# Designing an antibody Fv against an EfeO-type cupredoxin-like protein

How can a binder cover a surface where carboxylates lie close to nonpolar side chains? Burying hydrophobic groups is generally favorable, but stripping water from charged groups is costly. This is the problem posed by our site on an EfeO-type cupredoxin-like domain-containing protein from Pseudomonadota.

Target sequence: MRDTTGVSRMRFVSVVSPLWLAACVFVPHAQAQDPVHLEVRDHHFTPDHFTVPAGQRFLIVLDNHDDTTDEFESYDLKFEKIVVPGGTITVHAGPLHPGTYKFFDDYHPDQATGTVTVTQEP

Starting Fv: VH: EVQLVQSGAEVKKPGSSVKVSCKASGGTFRKDVYSWVRQAPGQGLEWMGGIFPGLDTINYAQKFQGRVTITADESTSTAYMELSSLRSEDTAVYYCARFFLAEDKGGPSWGQGTLVTVSS VL: NFMLTQPHSVSESPGKTVTISCTRSSGSSSNLYIYWYQQRPGSAPTTVIYRNDKRASGVPDRFSGSIDSSSNSASLTISGLKTEDEADYYCQSQDYSTFYAVFGGGTKLTVL

Predicted structure:
């Protein structure tokens, strides 16, 4: 039979570098920060302070446990969301430079306040 | 510097409709409640309904259910009240009032009123 | 559904104290605020008391509001009565969860 030349073809199979396959498999993609959970109850945020790493996007999930309308607002973070009694809202925040950022409930601004500290990862 | 400015007086025929505007200035329009209140000549104040634009929540007094439509336009900071199927008994001054929900913003502000006269 | 009842009229002499009552006809939600408005003839109402007992800006401290939950009533008290206090006074309830409102019938205050 005419197809006895297969022995010389086997030498070139090892030329396919494993490095090319490894490079194709390891495609980095951004990891999402876990959501930060807050609640407002009796006109106070809980927690009223939390920390996030700089340079990352994150979600804040706020539950309103009051029987009245409340609000999640920050001039520093540039958002303003009204939340119905017993409702839940999600706010997108970041990426941020290191620093301290204030938030509040504009319906109870003297009582319902808090801060976000943004830190550089060590 | 919160103010409410209402549209001008109107004279209407029975069976027609009227739409009164209430333009708010100062503060954040969507964060407050806008009520409509009327007062017939020599009579007391009567709540017609109200709107909370931030949640698009609307409530009407039972007496006006089916004849009154209350809306708001956040882009112009203006609340509206439309009363249909007008009768002579609807002759009144129509007021808007802005109720601040924030503790530090004080008591309700009132518009100047809009006289609507229904006559044949 | 309920009504707010006010006396039709009250009168008192300058320098004295007057109390205007506002009574709810039946029990309902505890989520109500009471408001008091002053109205002079030919003018729009102005707010005197908001959220039960808070004075509006520019209102003298001789005006005060109070709540008696046990009797389903609110009161506007004007001490040191002045002739300029002669006006119509309205109470209003507002449900602060739904903002549904009810007005009292109004009270004519005469200062003699």
């Amino acid at each position: 039979m005419r197809d006895t030349t297969g022995v010389s073809r086997m030498r070139f199979v090892s030329v396919v570098s494993p490095l090319w396959l490894a490079a194709c498999v390891f495609v980095p993609h951004a990891q999402a920060q876990d959501p930060v959970h807050l609640e407002v109850r009796d006109h106070h945020f809980t927690p009223d302070h939390f920390t996030v790493p700089a340079g990352q996007r994150f979600l804040i999930v706020l539950d309103n446990h009051d029987d009245t309308t409340d609000e999640f607002e920050s001039y520093d973070l540039k958002f303003e969301k009204i939340v119905v009694p017993g409702g839940t809202i999600t706010v997108h925040a970041g990426p941020l430079h290191p620093g301290t950022y204030k938030f509040f409930d504009d319906y109870h601004p003297d009582q319902a306040t808090g801060t976000v500290t943004v830190t550089q990862e060590p | 510097e919160v103010q409410l400015v209402q549209s001008g007086a109107e004279v209407k025929k029975p069976g027609s409709s009227v739409k009164v505007s209430c333009k708010a200035s100062g503060g954040t329009f969507r964060k407050d409640v806008y009520s409509w209140v009327r007062q017939a000549p020599g009579q007391g104040l009567e709540w017609m309904g109200g709107i909370f634009p931030g949640l698009d929540t609307i409530n009407y007094a039972q007496k006006f259910q089916g004849r009154v439509t209350i809306t708001a336009d956040e882009s112009t900071s203006t609340a509206y009240m439309e009363l249909s199927s007008l009768r002579s008994e609807d002759t009144a001054v129509y007021y808007c009032a802005r109720f601040f929900l924030a503790e530090d913003k004080g008591g309700p502000s009132w518009g100047q009123g809009t006289l609507v006269t229904v006559s044949s | 559904n309920f009504m707010l009842t006010q006396p039709h009229s009250v009168s008192e002499s300058p320098g004295k104290t007057v109390t205007i009552s506002c009574t709810r006809s039946s029990g309902s939600s505890s989520n109500l605020y009471i408001y008091w408005y002053q109205q002079r003839p030919g003018s729009a109402p102005t707010t005197v008391i908001y959220r039960n007992d808070k004075r509006a800006s520019g209102v003298p401290d001789r005006f005060s509001g109070s709540i008696d939950s046990s009797s389903n009533s609110a009161s506007l008290t004007i001490s040191g009565l002045k002739t300029e206090d002669e006006a119509d006074y309205y109470c209003q309830s507002q449900d602060y969860s739904t903002f549904y409102a009810v007005f009292g019938g109004g009270t004519k205050l005469t200062v003699l």

Binder residues are labeled HC (heavy chain) or LC (light chain), and numbering runs sequentially along each chain. The structures and the effects of all mutations are computed predictions, not measurements.

The target's strands contribute Glu71, Glu73, Glu80 and Ile82 to the site. Its loops supply His43, Asp67, Thr68, Thr69, Val84, Pro85, Asp106, Tyr107 and His108. In the starting model, HC Lys31 meets a cluster of these acids, HC Phe52 and Leu55 cover target Ile82, and the third heavy-chain loop, CDR-H3, lies against target Tyr107 and His108.

Each variant is made from the best design so far, the incumbent, and compared with it.

## 1. HC Leu55 to Gln

HC Leu55, in CDR-H2, rests against target Ile82. Its mutation to Gln is disfavored by the calculation, so the starting design remains the incumbent.

The variant cannot be placed reliably on the target, leaving its contacts unknown. A polar amide is probably a poorer partner than leucine for the hydrocarbon side chain of isoleucine.

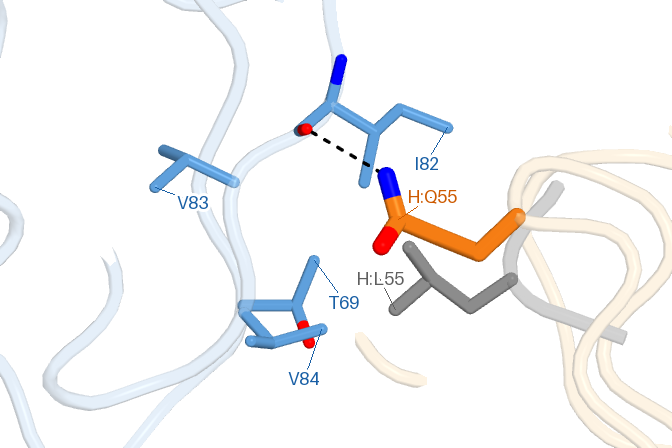
HC Leu55 to Gln, with the old side chain in gray, the new one in orange, and target Thr69, Ile82, Val83 and Val84 in blue. Throughout, dashed lines are the polar contacts of just the one model drawn; a bond that most other predictions lack is treated as absent in the text.

## 2. LC Tyr96 to Arg

LC Tyr96, in CDR-L3, only grazes target Asp67. With Arg here, the variant comes out ahead in the prediction and becomes the incumbent.

The arginine forms a salt bridge with Asp67. The likely benefit is that a long, positive side chain now complements an acid that the neutral ring hardly engaged.

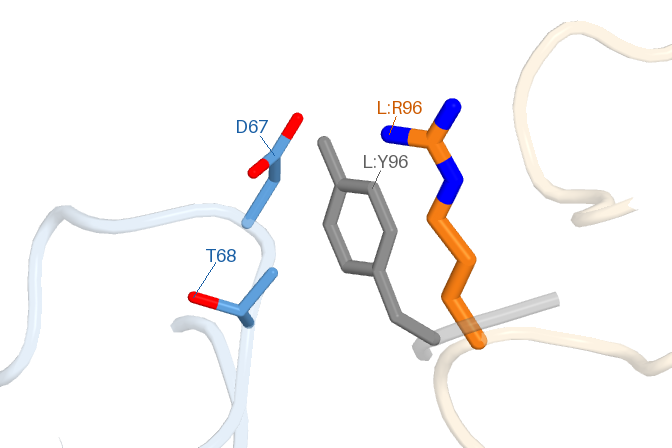
LC Tyr96 to Arg, beside target Asp67 and Thr68.

## 3. HC Lys31 to Ile

HC Lys31, in CDR-H1, makes salt bridges with target Glu71, Glu73, Glu80 and Asp106. It also lies against target Glu80 and Tyr107, with a backbone hydrogen bond to the latter. Predicted binding is far weaker with Ile, and the lysine stays.

No dependable bound structure emerges. Presumably the clustered carboxylates need a countercharge when the binder covers them, and isoleucine offers none.

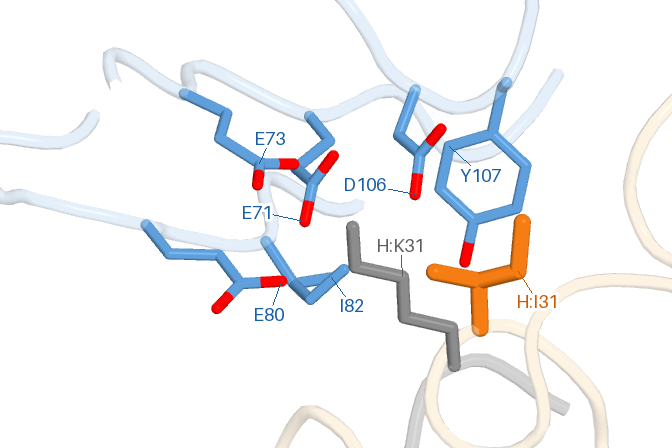
HC Lys31 to Ile, among target Glu71, Glu73, Glu80, Ile82, Asp106 and Tyr107.

## 4. HC Phe52 to Trp

The ring of HC Phe52, in CDR-H2, sits against target Thr69 and Ile82. The predicted effect of enlarging it to Trp is strongly negative, and the incumbent stands.

The model leaves the binding arrangement uncertain. Both residues are aromatic, so shape is a plausible cause: the larger indole may not fit a space that accommodates a phenyl ring.

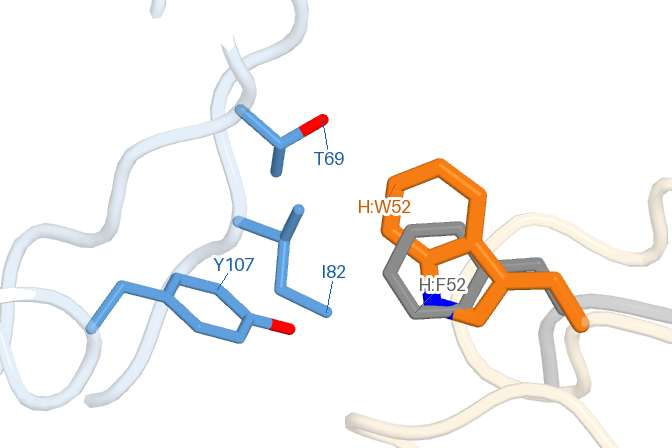
HC Phe52 to Trp, with target Thr69, Ile82 and Tyr107.

## 5. HC Ala102 to Phe

HC Ala102, a small residue in CDR-H3, contacts target Tyr107. The calculation strongly favors Phe, which joins LC Arg96 in the new incumbent.

The phenylalanine keeps the Tyr107 contact and also reaches target Asp106. It probably buries loop surface that a methyl group leaves uncovered. Compare variant 4: whether added bulk helps depends on where it goes.

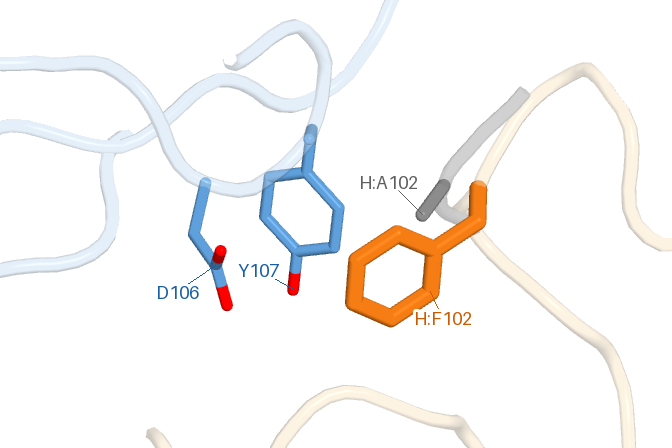
HC Ala102 to Phe, next to target Asp106 and Tyr107.

## 6. HC Phe99 to Leu

HC Phe99 also belongs to CDR-H3, but has no consistent contact with the target. Mutation to Leu leaves predicted binding essentially unchanged, and Phe is retained.

Leucine does not engage the target either, which may explain why exchanging these hydrophobic residues matters so little.

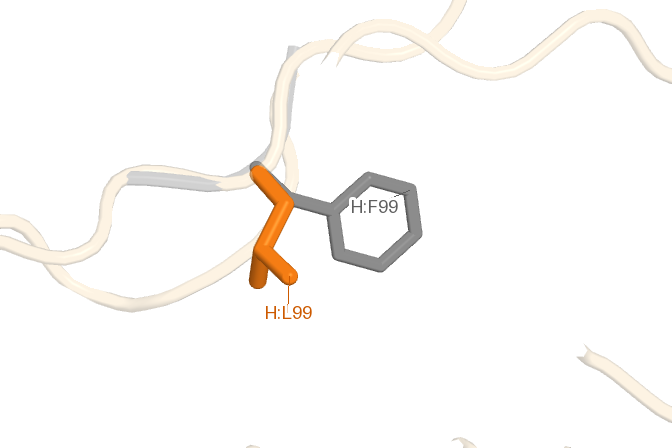
HC Phe99 to Leu, with no target residue near enough to be drawn.

## 7. HC Lys31 to Val

Valine now replaces HC Lys31, which pairs with the target's acidic cluster and contacts target Tyr107. This variant comes out far behind in the prediction and is dropped.

Its position on the target is unresolved. Valine and isoleucine differ in size yet fare alike, which suggests that the lost charge and reach are the problem. Both are also beta-branched, so an effect on loop shape cannot be excluded.

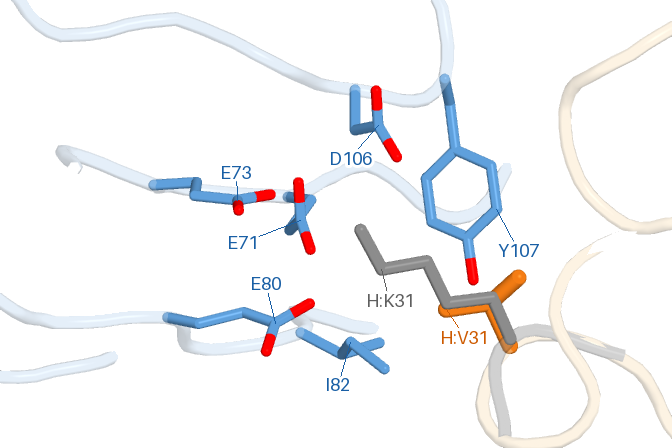
HC Lys31 to Val, laid onto the earlier design's pose, with target Glu71, Glu73, Glu80, Ile82, Asp106 and Tyr107.

## 8. HC Pro108 to Thr and LC Tyr33 to Asp

HC Pro108, in CDR-H3, has no persistent target partner, while LC Tyr33, in CDR-L1, brushes target Asp67 and Thr68. Mutating them to Thr and Asp, respectively, has a positive predicted effect. Both pass into the incumbent.

Neither new residue holds a contact with the target, but LC Ser97 now settles against target Val84. A small adjustment of the loops could be responsible, since removing proline relaxes a backbone constraint and removing tyrosine frees space. Because the mutations arrive together, neither can be credited alone.

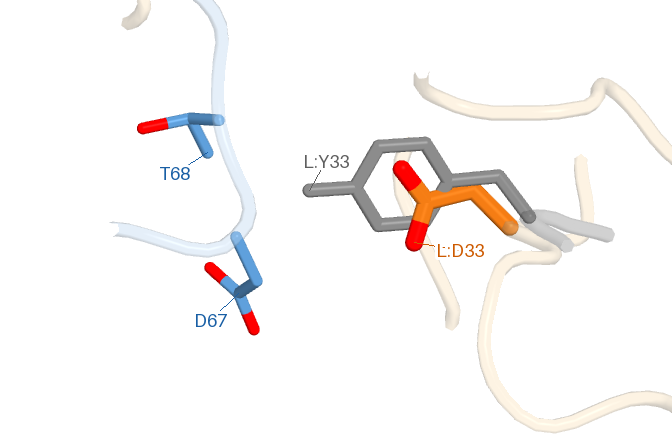
LC Tyr33 to Asp, near target Asp67 and Thr68.

## 9. LC Arg96 to Tyr

In the current incumbent, LC Arg96 makes only glancing contact with target Asp67, Thr69 and Pro85. Restoring the original Tyr is strongly disfavored by the calculation, so Arg remains.

The tyrosine leans on Pro85, while the contact between LC Ser97 and target Val84 disappears. Arginine's light contacts do not explain so large a difference. It may attract Asp67 without a stable salt bridge, or help position its loop.

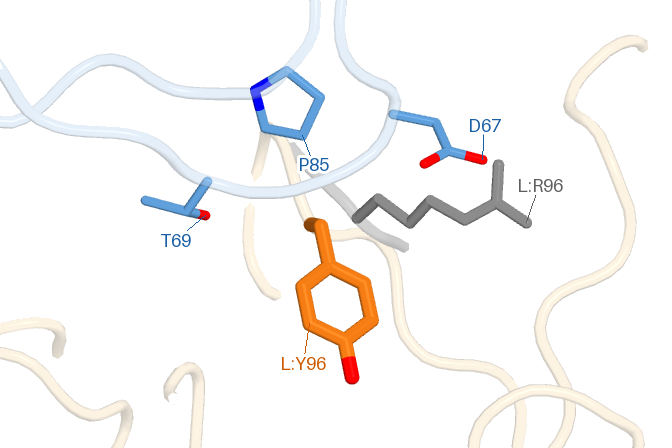
LC Arg96 to Tyr, with target Asp67, Thr69 and Pro85.

## 10. LC Arg96 to Asp

This mutation reverses the charge of LC Arg96, on the fringe of target Asp67, Thr69 and Pro85. Predicted binding is much weaker, and the incumbent is unchanged.

The modeled complex is too uncertain to interpret, but repulsion from Asp67 is a reasonable inference. Arg has now outperformed both a neutral and an acidic residue, consistent with a preference for positive charge.

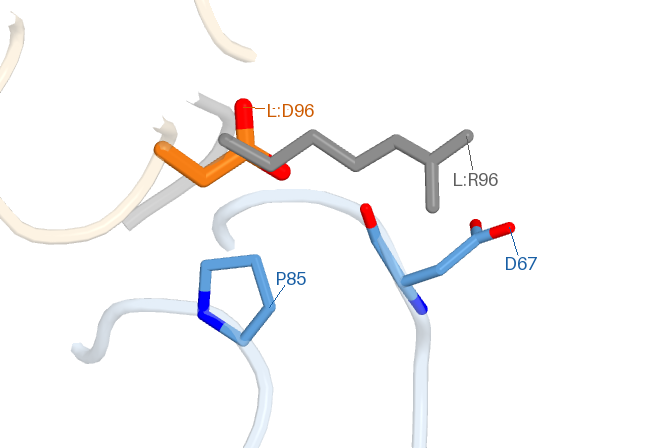
LC Arg96 to Asp, superimposed on the earlier design's pose, with target Asp67 and Pro85.

## 11. HC Gly54 to Met and LC Arg51 to Tyr

HC Gly54, in CDR-H2, just reaches target Ile82, and LC Arg51, in CDR-L2, skims target Thr68. With Met and Tyr in their places, the variant falls far behind in the prediction. Neither mutation is kept.

There is no trustworthy structure to inspect. Methionine might crowd the interface or strain a turn suited to glycine, while losing arginine might reduce attraction to an acidic surface. This variant cannot separate those possibilities.

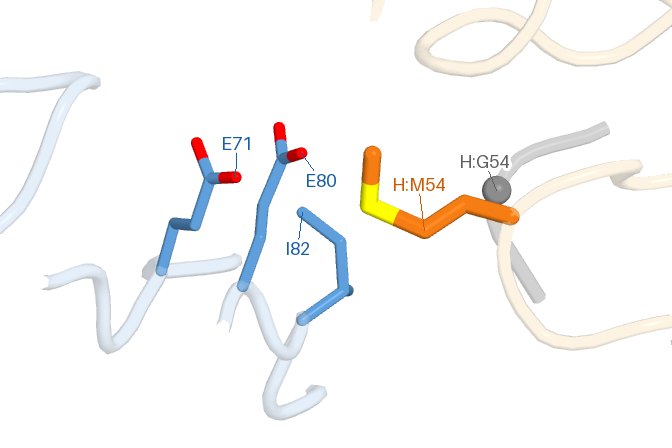
HC Gly54 to Met, with target Glu71, Glu80 and Ile82.

## 12. HC Phe102 to Leu

HC Phe102 covers target Asp106 and Tyr107. The predicted effect of substituting Leu is negative, so the ring stays.

Leucine retains only the Tyr107 contact, and HC Lys31 loses its close packing against target Glu80. Both Ala and Leu miss Asp106 and trail Phe, suggesting that the ring's reach and flat face matter beyond simple hydrophobicity.

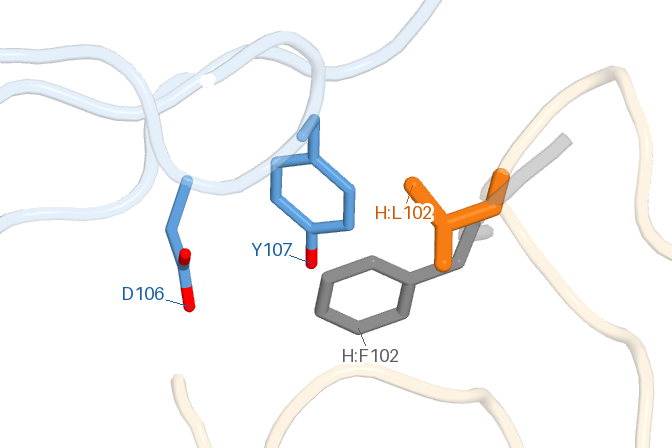
HC Phe102 to Leu, beside target Asp106 and Tyr107.

## 13. HC Arg30 to Asn and LC Arg51 to Asn

HC Arg30, in CDR-H1, forms a salt bridge with target Glu80, while LC Arg51 lightly contacts target Thr68. The calculation disfavors changing both to Asn, and the arginines are retained.

HC Asn30 merely grazes target Glu80 and Ile82, LC Asn51 has no lasting target contact, and LC Ser97 no longer rests on target Val84. The lost salt bridge is a plausible cause. However, LC Arg51 is also replaced in variant 11, and its removal could contribute to both results.

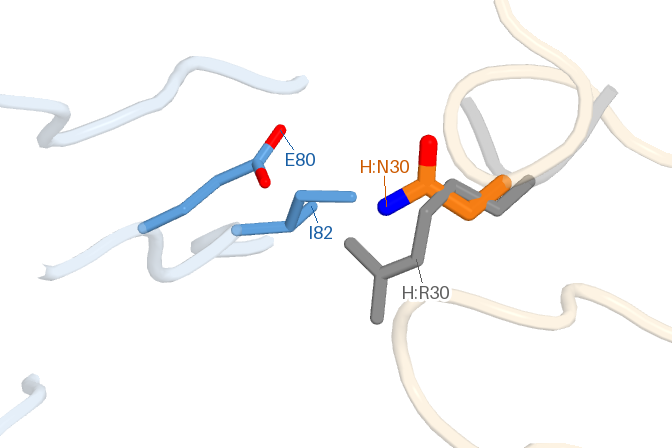
HC Arg30 to Asn, near target Glu80 and Ile82.

## 14. HC Arg30 to Lys and HC Glu103 to Pro

Lys replaces HC Arg30, the partner of target Glu80, and Pro replaces HC Glu103, a CDR-H3 residue in marginal contact with target His43 and His108. The variant comes out about level in the prediction, so the incumbent holds.

HC Lys30 preserves the salt bridge, and HC Pro103 sits against His108. Either positive residue seems acceptable at HC position 30, although the two mutations could have opposing effects that cancel.

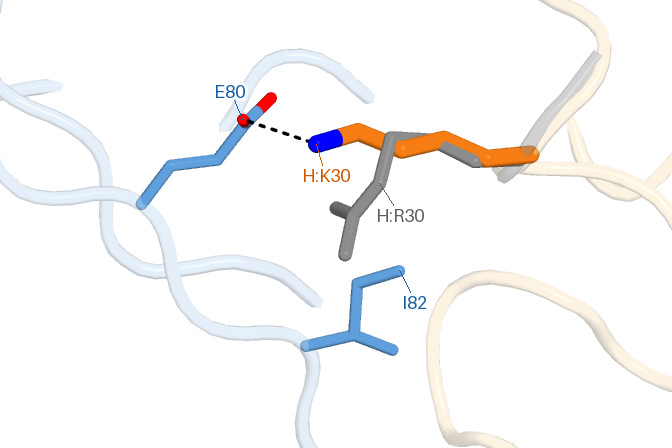
HC Arg30 to Lys, near target Glu80 and Ile82.

## The resulting design

The best design is variant 8, which carries HC Ala102 to Phe, HC Pro108 to Thr, LC Tyr33 to Asp and LC Tyr96 to Arg. Its predicted binding is far stronger than that of the starting Fv, and its interface is modeled with confidence.

Final Fv: VH: EVQLVQSGAEVKKPGSSVKVSCKASGGTFRKDVYSWVRQAPGQGLEWMGGIFPGLDTINYAQKFQGRVTITADESTSTAYMELSSLRSEDTAVYYCARFFLFEDKGGTSWGQGTLVTVSS VL: NFMLTQPHSVSESPGKTVTISCTRSSGSSSNLDIYWYQQRPGSAPTTVIYRNDKRASGVPDRFSGSIDSSSNSASLTISGLKTEDEADYYCQSQDRSTFYAVFGGGTKLTVL

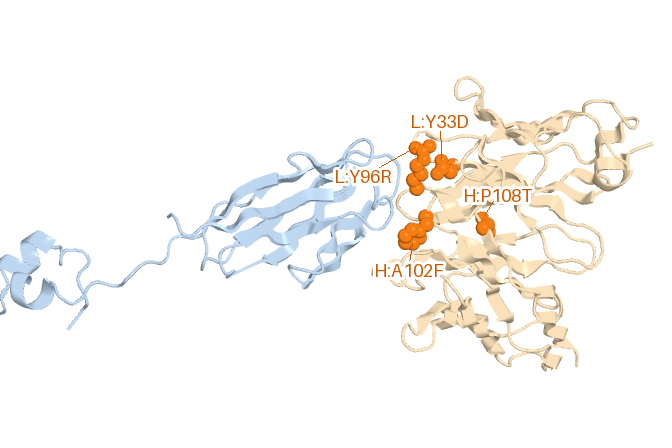
The whole final complex, with the target in pale blue, the binder in pale orange, and side chains that differ from the start as orange spheres.

## What this target wants from a binder

The predictions favor positive charge facing the target's acids. HC Lys31 is central, pairing with target Glu71, Glu73, Glu80 and Asp106. Arg, or probably Lys, at HC position 30 adds a bridge to Glu80, and Arg is preferred at LC position 96, near target Asp67.

Around these charges, the predictions favor hydrophobic side chains of suitable shape: HC Phe52 and Leu55 over target Ile82, and HC Phe102 across target Asp106 and Tyr107. HC Leu101 also lies against target Thr69 and Tyr107, while LC Ser97 contacts target Val84 and hydrogen-bonds to the backbone of target Pro85. Neither of these two binder positions is tested by mutation.

The calculations argue against nonpolar replacements for HC Lys31, Tyr or Asp at LC position 96, a polar amide at HC position 55, a larger ring at HC position 52, and smaller side chains at HC position 102. They also suggest caution in replacing HC Gly54 or LC Arg51, though that evidence comes only from paired mutations.